Engineer: What is the target?

Analyst: A CoA-binding protein from Actinomycetota, possibly just one domain of it. The site is mostly helical, with hydrophobic side chains bordered by arginines.

Engineer: The target sequence is MRTRPPIKELRRIYEESRTIAVVGASPDPNKRANVVPAYLKDQGYRIIPVNPNHDEVLGEMCYPSLLEVPDPVDVVDVFRPPIDCPDVARKAVGIGAKVLWLQLGILSDEAAHIAADGGLAFVEDHCIGQMHAMLGLGPGPVHDG

The starting design, a 63-residue minibinder, is MSEEEREREEHRRRQLKGLKEVLNSKKISREFKKQFFENALEFFEEFDLGEEFRKAKREFEKQ

Modelled complex:
């Protein structure tokens, strides 16, 4: 079952967020885990890549775990298999993130439950970059006001 | 017009603006555009913008 907030809530998420941690970020420019965060970075979001297999992604220092990210995170954007998502959800709750977003093709009922229990907005099986573009938010973080 | 209809019309307007931006922006990578046009039809059809999406996709494929 797909979980998506109403359009009005999605707009609020994009407008109020500044920092997006990307779990499973990739340096390969042909992968969604690179292309999507590159788009968001060009739109003015701060991107914090999280992947234990890389030191740098998109010109940003890459952290091995969400728990090691030194700054507040608004959105945790996940490019990991469903089996990994509950652990990511627990960490997202633990660091005080506001949104857990599972990318296109990634669904986890357990992660949804963990997010809900921790008070996080939850999205799954949608692309955060494509949704931003589809909503007509344009360049830079949008202050719709 | 009801509030629900007004919100839908505002969303449709913004969604069309977003479609034109993806099609025409020089700052958006071709790989992002390709993935967008491969995957977003259903969302456009949800708001009765499927024909607009298909037209934009055909234009993208000519670039």
């Amino acid at each position: 079952m797909r979980t998506r907030p109403p359009i009005k809530e999605l707009r609020r998420i994009y407008e109020e967020s500044r920092t997006i941690a990307v779990v499973g970020a990739s340096p390969d420019p042909n992968k969604r885990a690179n292309v999507v965060p590159a788009y968001l970075k060009d739109q003015g979001y701060r991107i914090i890549p999280v992947n234990p297999n890389h030191d740098e992604v998109l010109g940003e220092m890459c952290y091995p775990s969400l728990l090691e990210v030194p700054d507040p995170v608004d959105v945790v954007d996940v490019f990991r298999p469903p089996i990994d998502c509950p652990d990511v959800a627990r960490k997202a709750v633990g660091i005080g993130a506001k949104v857990l977003w599972l990318q296109l093709g990634i669904l986890s009922d357990e992660a949804a439950h963990i997010a809900a229990d921790g008070g996080l907005a939850f999205v799954e099986d949608h692309c955060i970059g494509q949704m931003h573009a589809m909503l007509g938010l344009g360049p830079g973080p949008v202050h719709d006001g | 017009m009801s509030e629900e209809e007004r919100e839908r019309e505002e969303h449709r307007r913004r969604q069309l603006k977003g479609l034109k931006e993806v099609l025409n922006s020089k700052k958006i990578s071709r790989e992002f555009k390709k993935q967008f046009f491969e995957n977003a039809l259903e969302f456009f059809e949800e708001f009765d913008l499927g024909e607009e999406f298909r037209k934009a996709k055909r234009e993208f494929e000519k670039q």

How do they meet?

Analyst: The binder's second helix lies across target V35, Y39, A133 and M134, while its first reaches target I7 and R11. All structures and outcomes here are model predictions, untested by experiment. Each mutant is compared with the parent, the best design so far.

Engineer: What happens with R14Y, S29P, Q35K and F43L together?

Analyst: Predicted affinity falls sharply. Y14 removes a like-charge pairing with target R11, but L43 loses the phenylalanine's contact with target I7, and K35 puts a positive charge against target R32. P29 only grazes the target. No single replacement can be blamed.

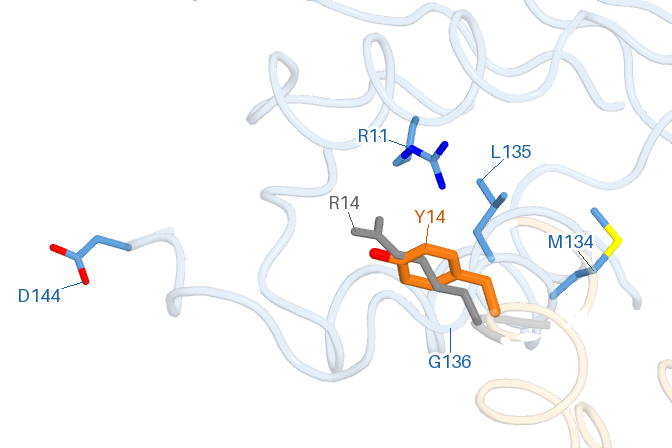
R14Y near target R11 and L135, with the old side chain gray, the new one orange and target residues blue. The close-ups each come from a single predicted structure, whose polar contacts are dashed; only those that persist from model to model count as bonds in the text.

Engineer: And Q15R, E21H, E46L and F47Y?

Analyst: This mutant is less likely to bind, by the model. R15 settles against target M134 and H21 stays marginal, but L46 forfeits the salt bridge to target R4 and Y47 leaves target I7. Those losses may outweigh the gain.

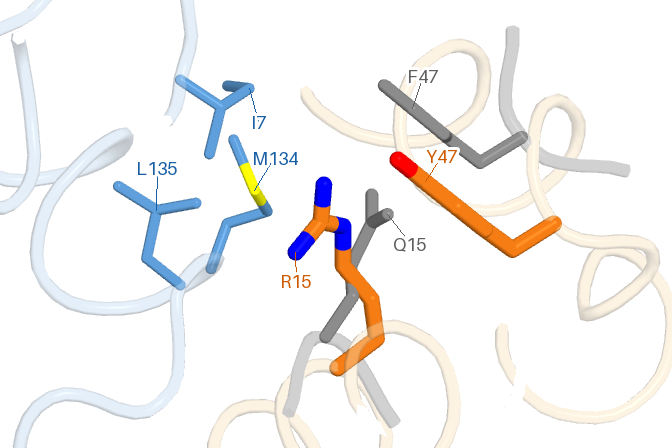
Q15R and F47Y with target I7, M134 and L135.

Engineer: What about A40W alone?

Analyst: The modelled interaction gets weaker. Alanine touches target M134; tryptophan adds M131 and a hydrogen bond to Q130. However, binder F43 loses target M131, so the large ring may crowd its neighbours.

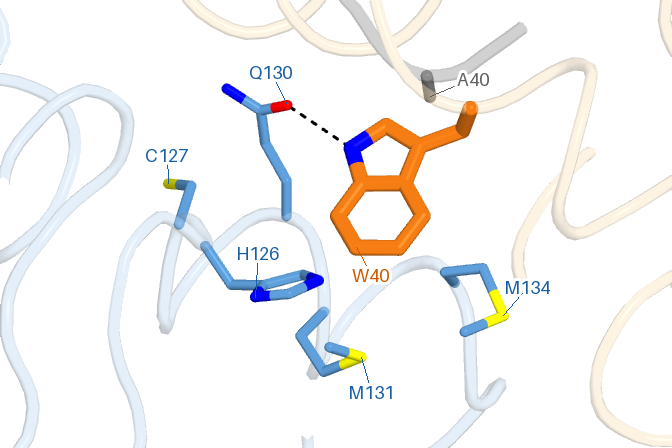
A40W with target Q130, M131 and M134.

Engineer: F36W with F43A?

Analyst: Predicted affinity drops steeply, and the binder has no reliable placement. Both phenylalanines normally rest on target M134. Enlarging one while truncating the other plausibly spoils that hydrophobic fit.

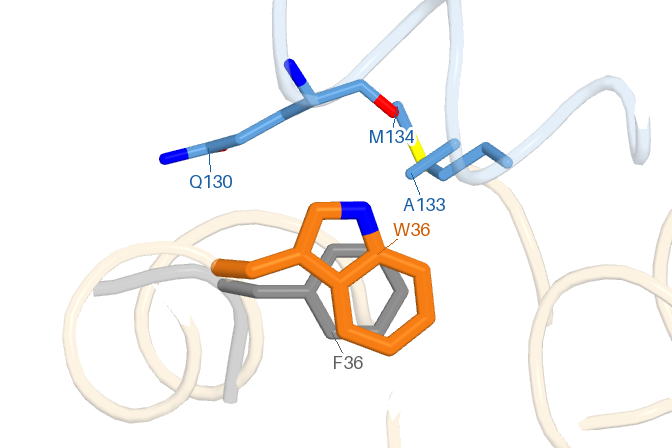
F36W, overlaid on the parent's pose, with target Q130, A133 and M134.

Engineer: How does K17E fare?

Analyst: Predicted affinity is about the same, so the parent stays. Lysine only brushes target G136, and glutamate makes no lasting contact, suggesting there is little to lose here.

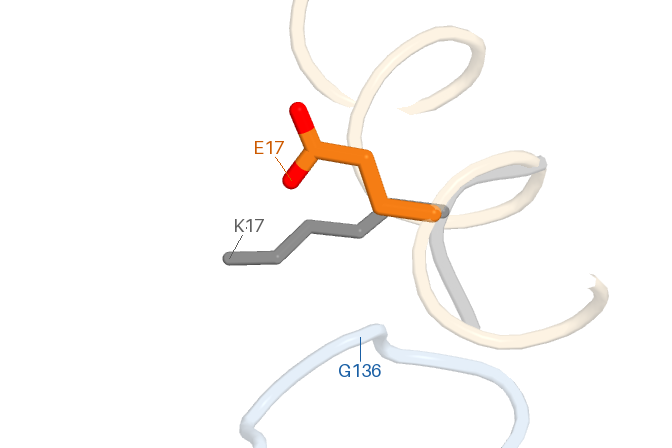
K17E near target G136.

Engineer: And G18Q?

Analyst: The mutant is much less likely to bind, by the model, which cannot place it confidently. The glycine just skims target A133 and G136. Having no side chain may be what lets the helix approach so closely.

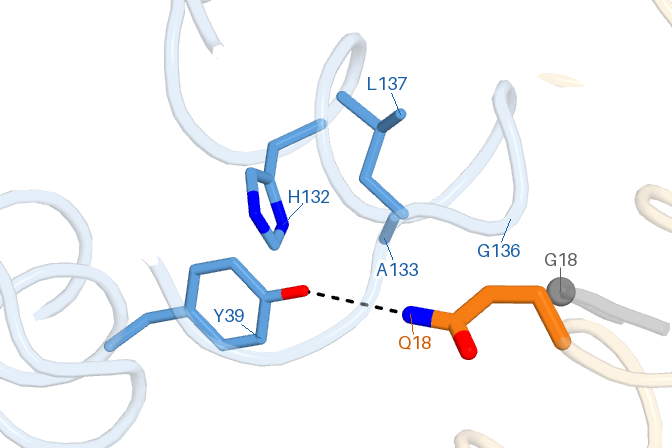
G18Q with target Y39, A133 and G136.

Engineer: What does I28F do?

Analyst: It weakens the modelled interaction. This loop residue keeps its contact with target Y39 and adds A133, so the contacts don't explain the decline.

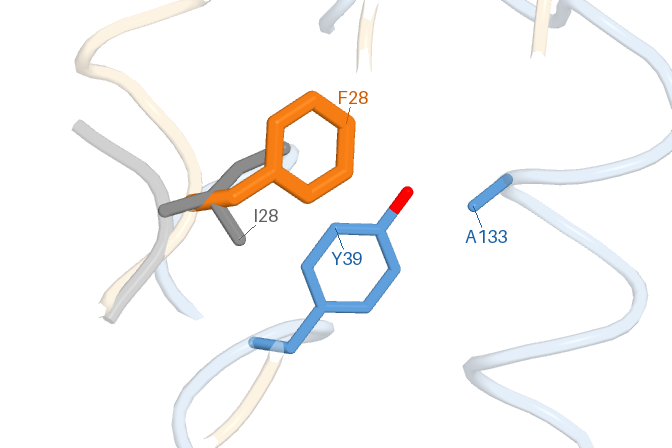
I28F with target Y39 and A133.

Engineer: R14Y paired with F36M?

Analyst: Predicted affinity falls a long way, leaving no dependable pose. Binder R14 lies against target R11, and F36 against Q130, A133 and M134. Flexible methionine may replace a flat ring poorly, but the tyrosine could also be responsible.

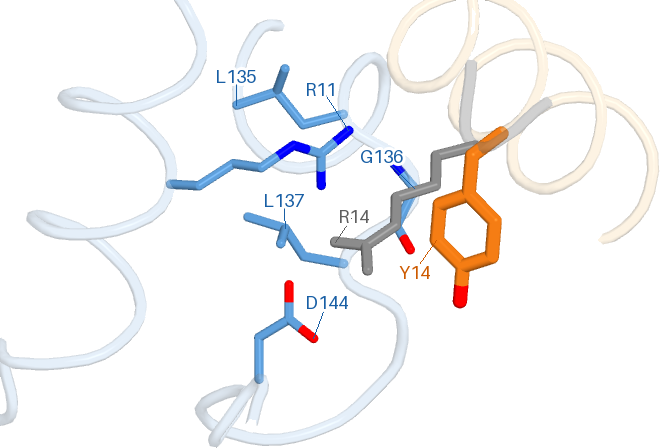
R14Y, superimposed on the parent's pose, near target R11 and L135.

Engineer: And F36I by itself?

Analyst: The model makes it less likely to bind. Isoleucine keeps target Q130 but loses A133 and M134, and binder F32 also slips off A133. The shorter, branched side chain apparently cannot span this patch.

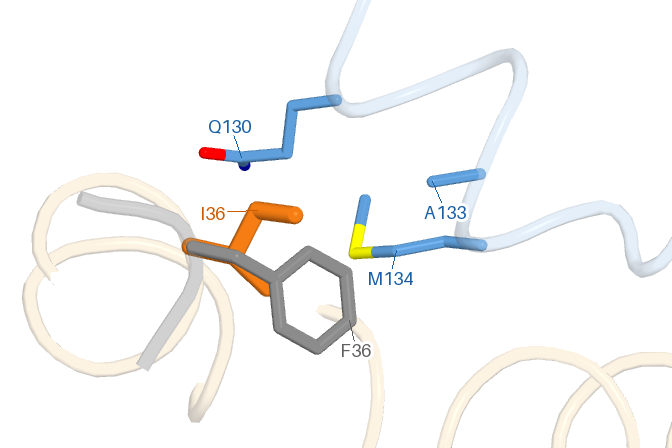
F36I with target Q130, A133 and M134.

Engineer: What about R14W, G18T, A40S and E42R?

Analyst: The modelled interaction gets far weaker, with no trustworthy pose. R42 reverses a charge that pairs with target R2, S40 brings a polar group to target M134, and W14 adds bulk by target R11. T18 may crowd the close approach, as suspected for glutamine.

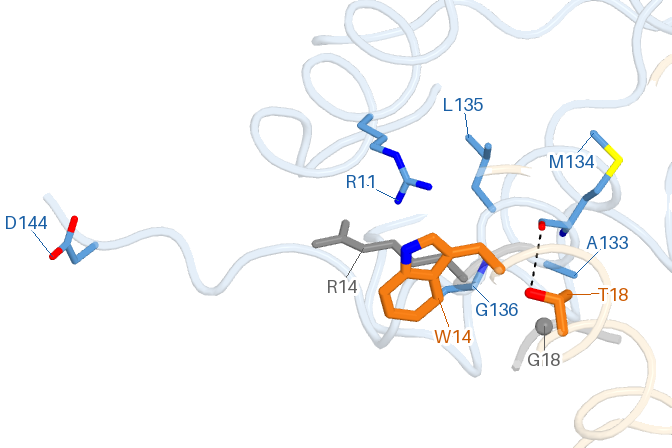
G18T and R14W with target R11, A133, L135 and G136.

Engineer: And F44Y?

Analyst: Predicted affinity rises, and this mutant becomes the parent. The ring still rests on target M134, while binder K17 gains a hydrogen bond to the backbone of target G136. The added hydroxyl has no evident partner, so its effect may be indirect.

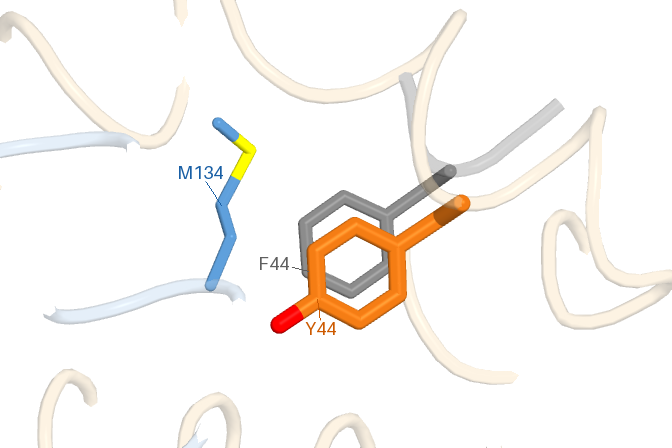
F44Y with target M134.

Engineer: H11V with G18L?

Analyst: By the model, binding becomes far less likely, and the pose is uncertain. Valine replaces a histidine lying on target I7. Leucine probably meets the same shortage of room near target A133 and G136, though the pair isn't separated.

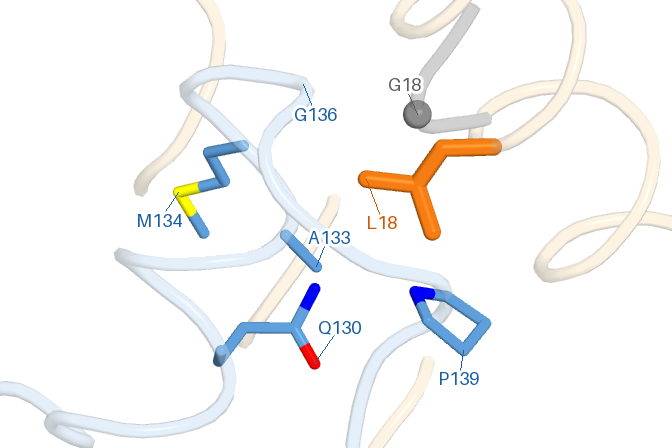
G18L with target A133, M134 and G136.

Engineer: How about Q35N?

Analyst: The modelled interaction gets stronger, so N35 is carried forward. Both amides only brush target R32 and Q130, with asparagine also grazing V35. Binder Q15 gains contact with target M134 as F36 and A40 lose it, and F32 leaves target V35. These shifts offer no clear explanation.

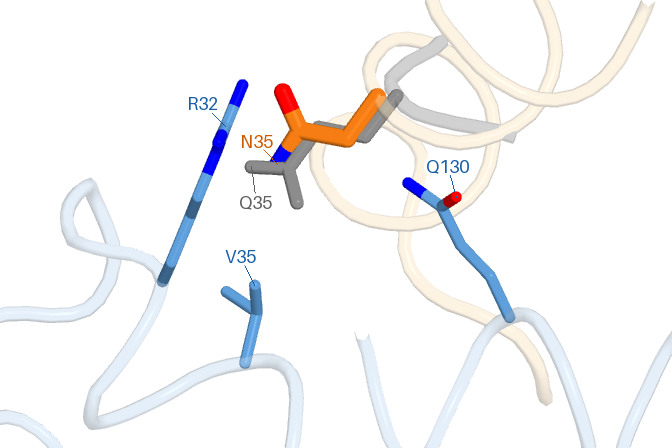
Q35N with target R32, V35 and Q130.

Engineer: G18N together with F32K?

Analyst: Predicted affinity plunges, and no pose is convincing. Lysine puts a charge where the ring covers target Y39, G129 and A133, while asparagine takes the glycine's tight spot. Either could be enough.

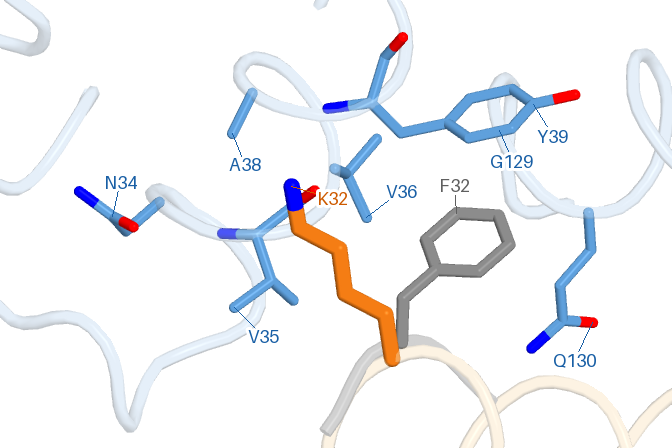
F32K, laid onto the parent's pose, with target V35, Y39 and G129.

Engineer: And S29D?

Analyst: It makes the modelled interaction much weaker. Serine and aspartate both merely graze target V35, so contacts don't account for this. The serine might help shape the loop leading into the binder's second helix.

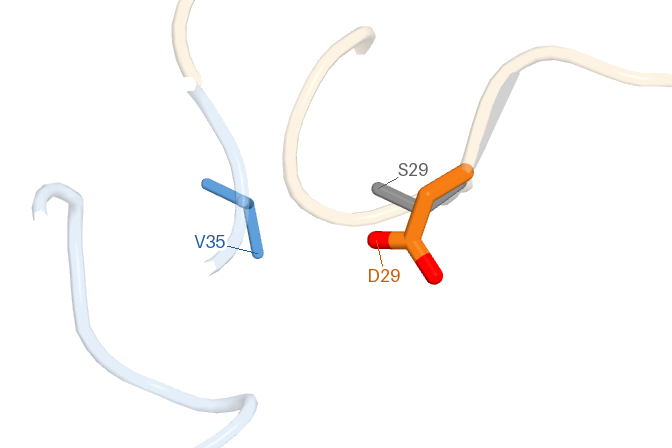
S29D near target V35.

Engineer: What about H11N and Q15M?

Analyst: This mutant is more likely to bind, by the model, and becomes the parent. N11 keeps the contact with target I7, and M15 offers target M134 a more hydrophobic partner than glutamine. Binder F36 regains target M134, and F47 regains I7. The credit belongs to the pair.

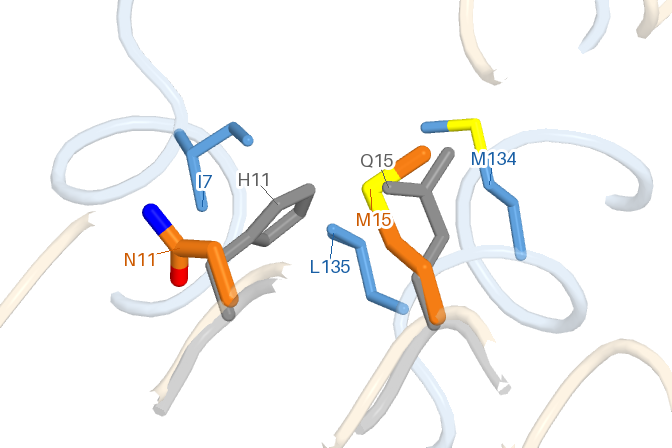
H11N and Q15M with target I7, M134 and L135.

Engineer: E7Q, E31L, F32I and F43L?

Analyst: Predicted affinity falls heavily, without a reliable pose. Q7 cannot keep the parent's salt bridge to target K8, and L31 changes the side chain on target V35. I32 and L43 remove rings from around target Y39 and M131, respectively. Their separate costs are unknown.

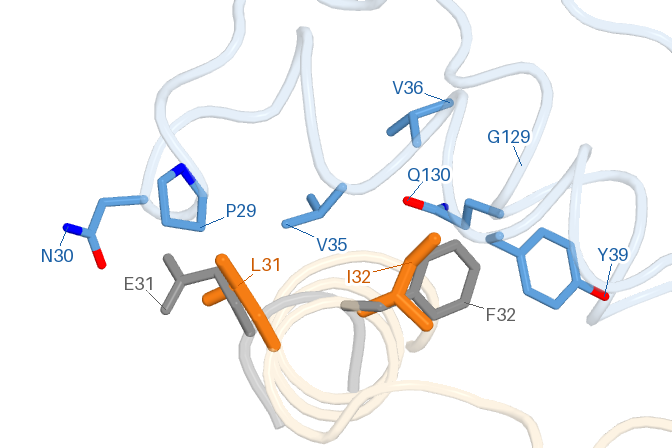
F32I and E31L with target V35, Y39 and G129.

Engineer: And R14D, N39D, A40L and F43I?

Analyst: The modelled interaction strengthens, and all are kept. D14 turns a like-charge pairing with target R11 into a salt bridge. D39 keeps target L104, adding a salt bridge to R32 and a hydrogen bond to Q130. L40 extends from target Q130 to M131, while I43 loses target H126 but keeps R4, M131 and M134. Better charge matching and redistributed hydrophobic bulk plausibly help, though no replacement is isolated.

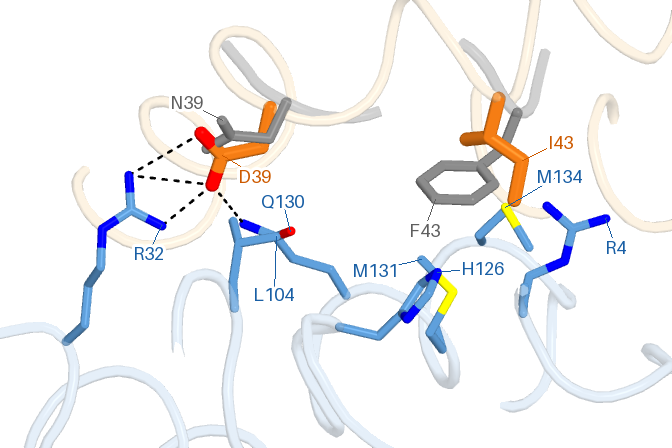
F43I and N39D with target R4, R32, Q130, M131 and M134.

Engineer: What does E46K do?

Analyst: Predicted affinity is essentially unchanged, and the parent keeps E46. A salt bridge to target R4 becomes a like-charge pairing, and binder K17 loses its hydrogen bond to target G136. Neither contact seems decisive.

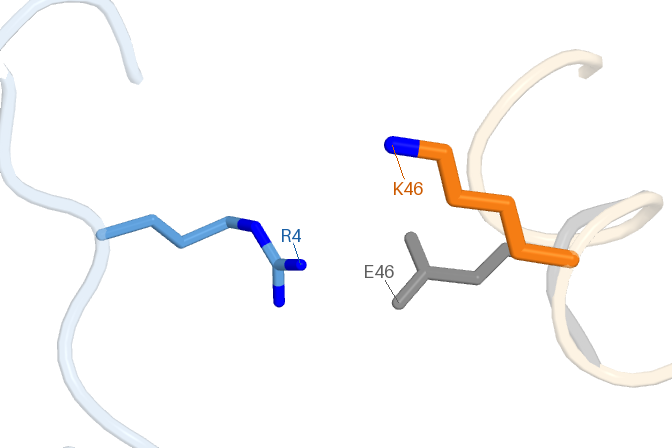
E46K near target R4.

Engineer: Which design is best overall?

Analyst: The one carrying H11N, R14D, Q15M, Q35N, N39D, A40L, F43I and F44Y. By the model, it is far more likely to bind than the start, and its interface is confidently placed.

Its sequence is MSEEEREREENRRDMLKGLKEVLNSKKISREFKKNFFEDLLEIYEEFDLGEEFRKAKREFEKQ

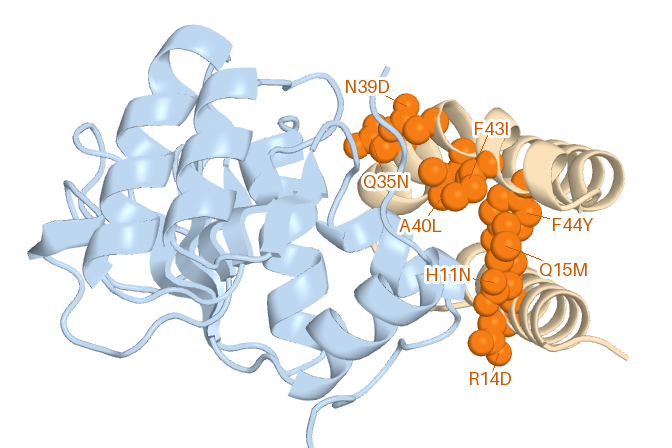
The final complex, with the target pale blue, the binder pale orange and side chains that differ from the start as orange spheres.

Engineer: So what does this target want from a binder?

Analyst: The predictions favor a hydrophobic centre, with binder F32 across target V35, Y39 and A133, and F36 on Q130, A133 and M134. The evidence for F36 is more direct. Binder M15, L40, I43 and Y44 fill in around target M131 and M134, while N11 and F47 meet I7. Position 43 need not be aromatic, at least alongside L40.

Around that centre, they favor binder D14 and D39 facing target R11 and R32, although these arrive as part of a group, and the shorter amide at binder position 35. Charge seems to matter little at binder positions 17 and 46.

They also favor keeping binder G18, I28 and S29. The replacements to avoid are a side chain at 18, phenylalanine at 28, aspartate at 29, isoleucine at 36 and tryptophan at 40. Extra contacts alone do not guarantee higher predicted affinity.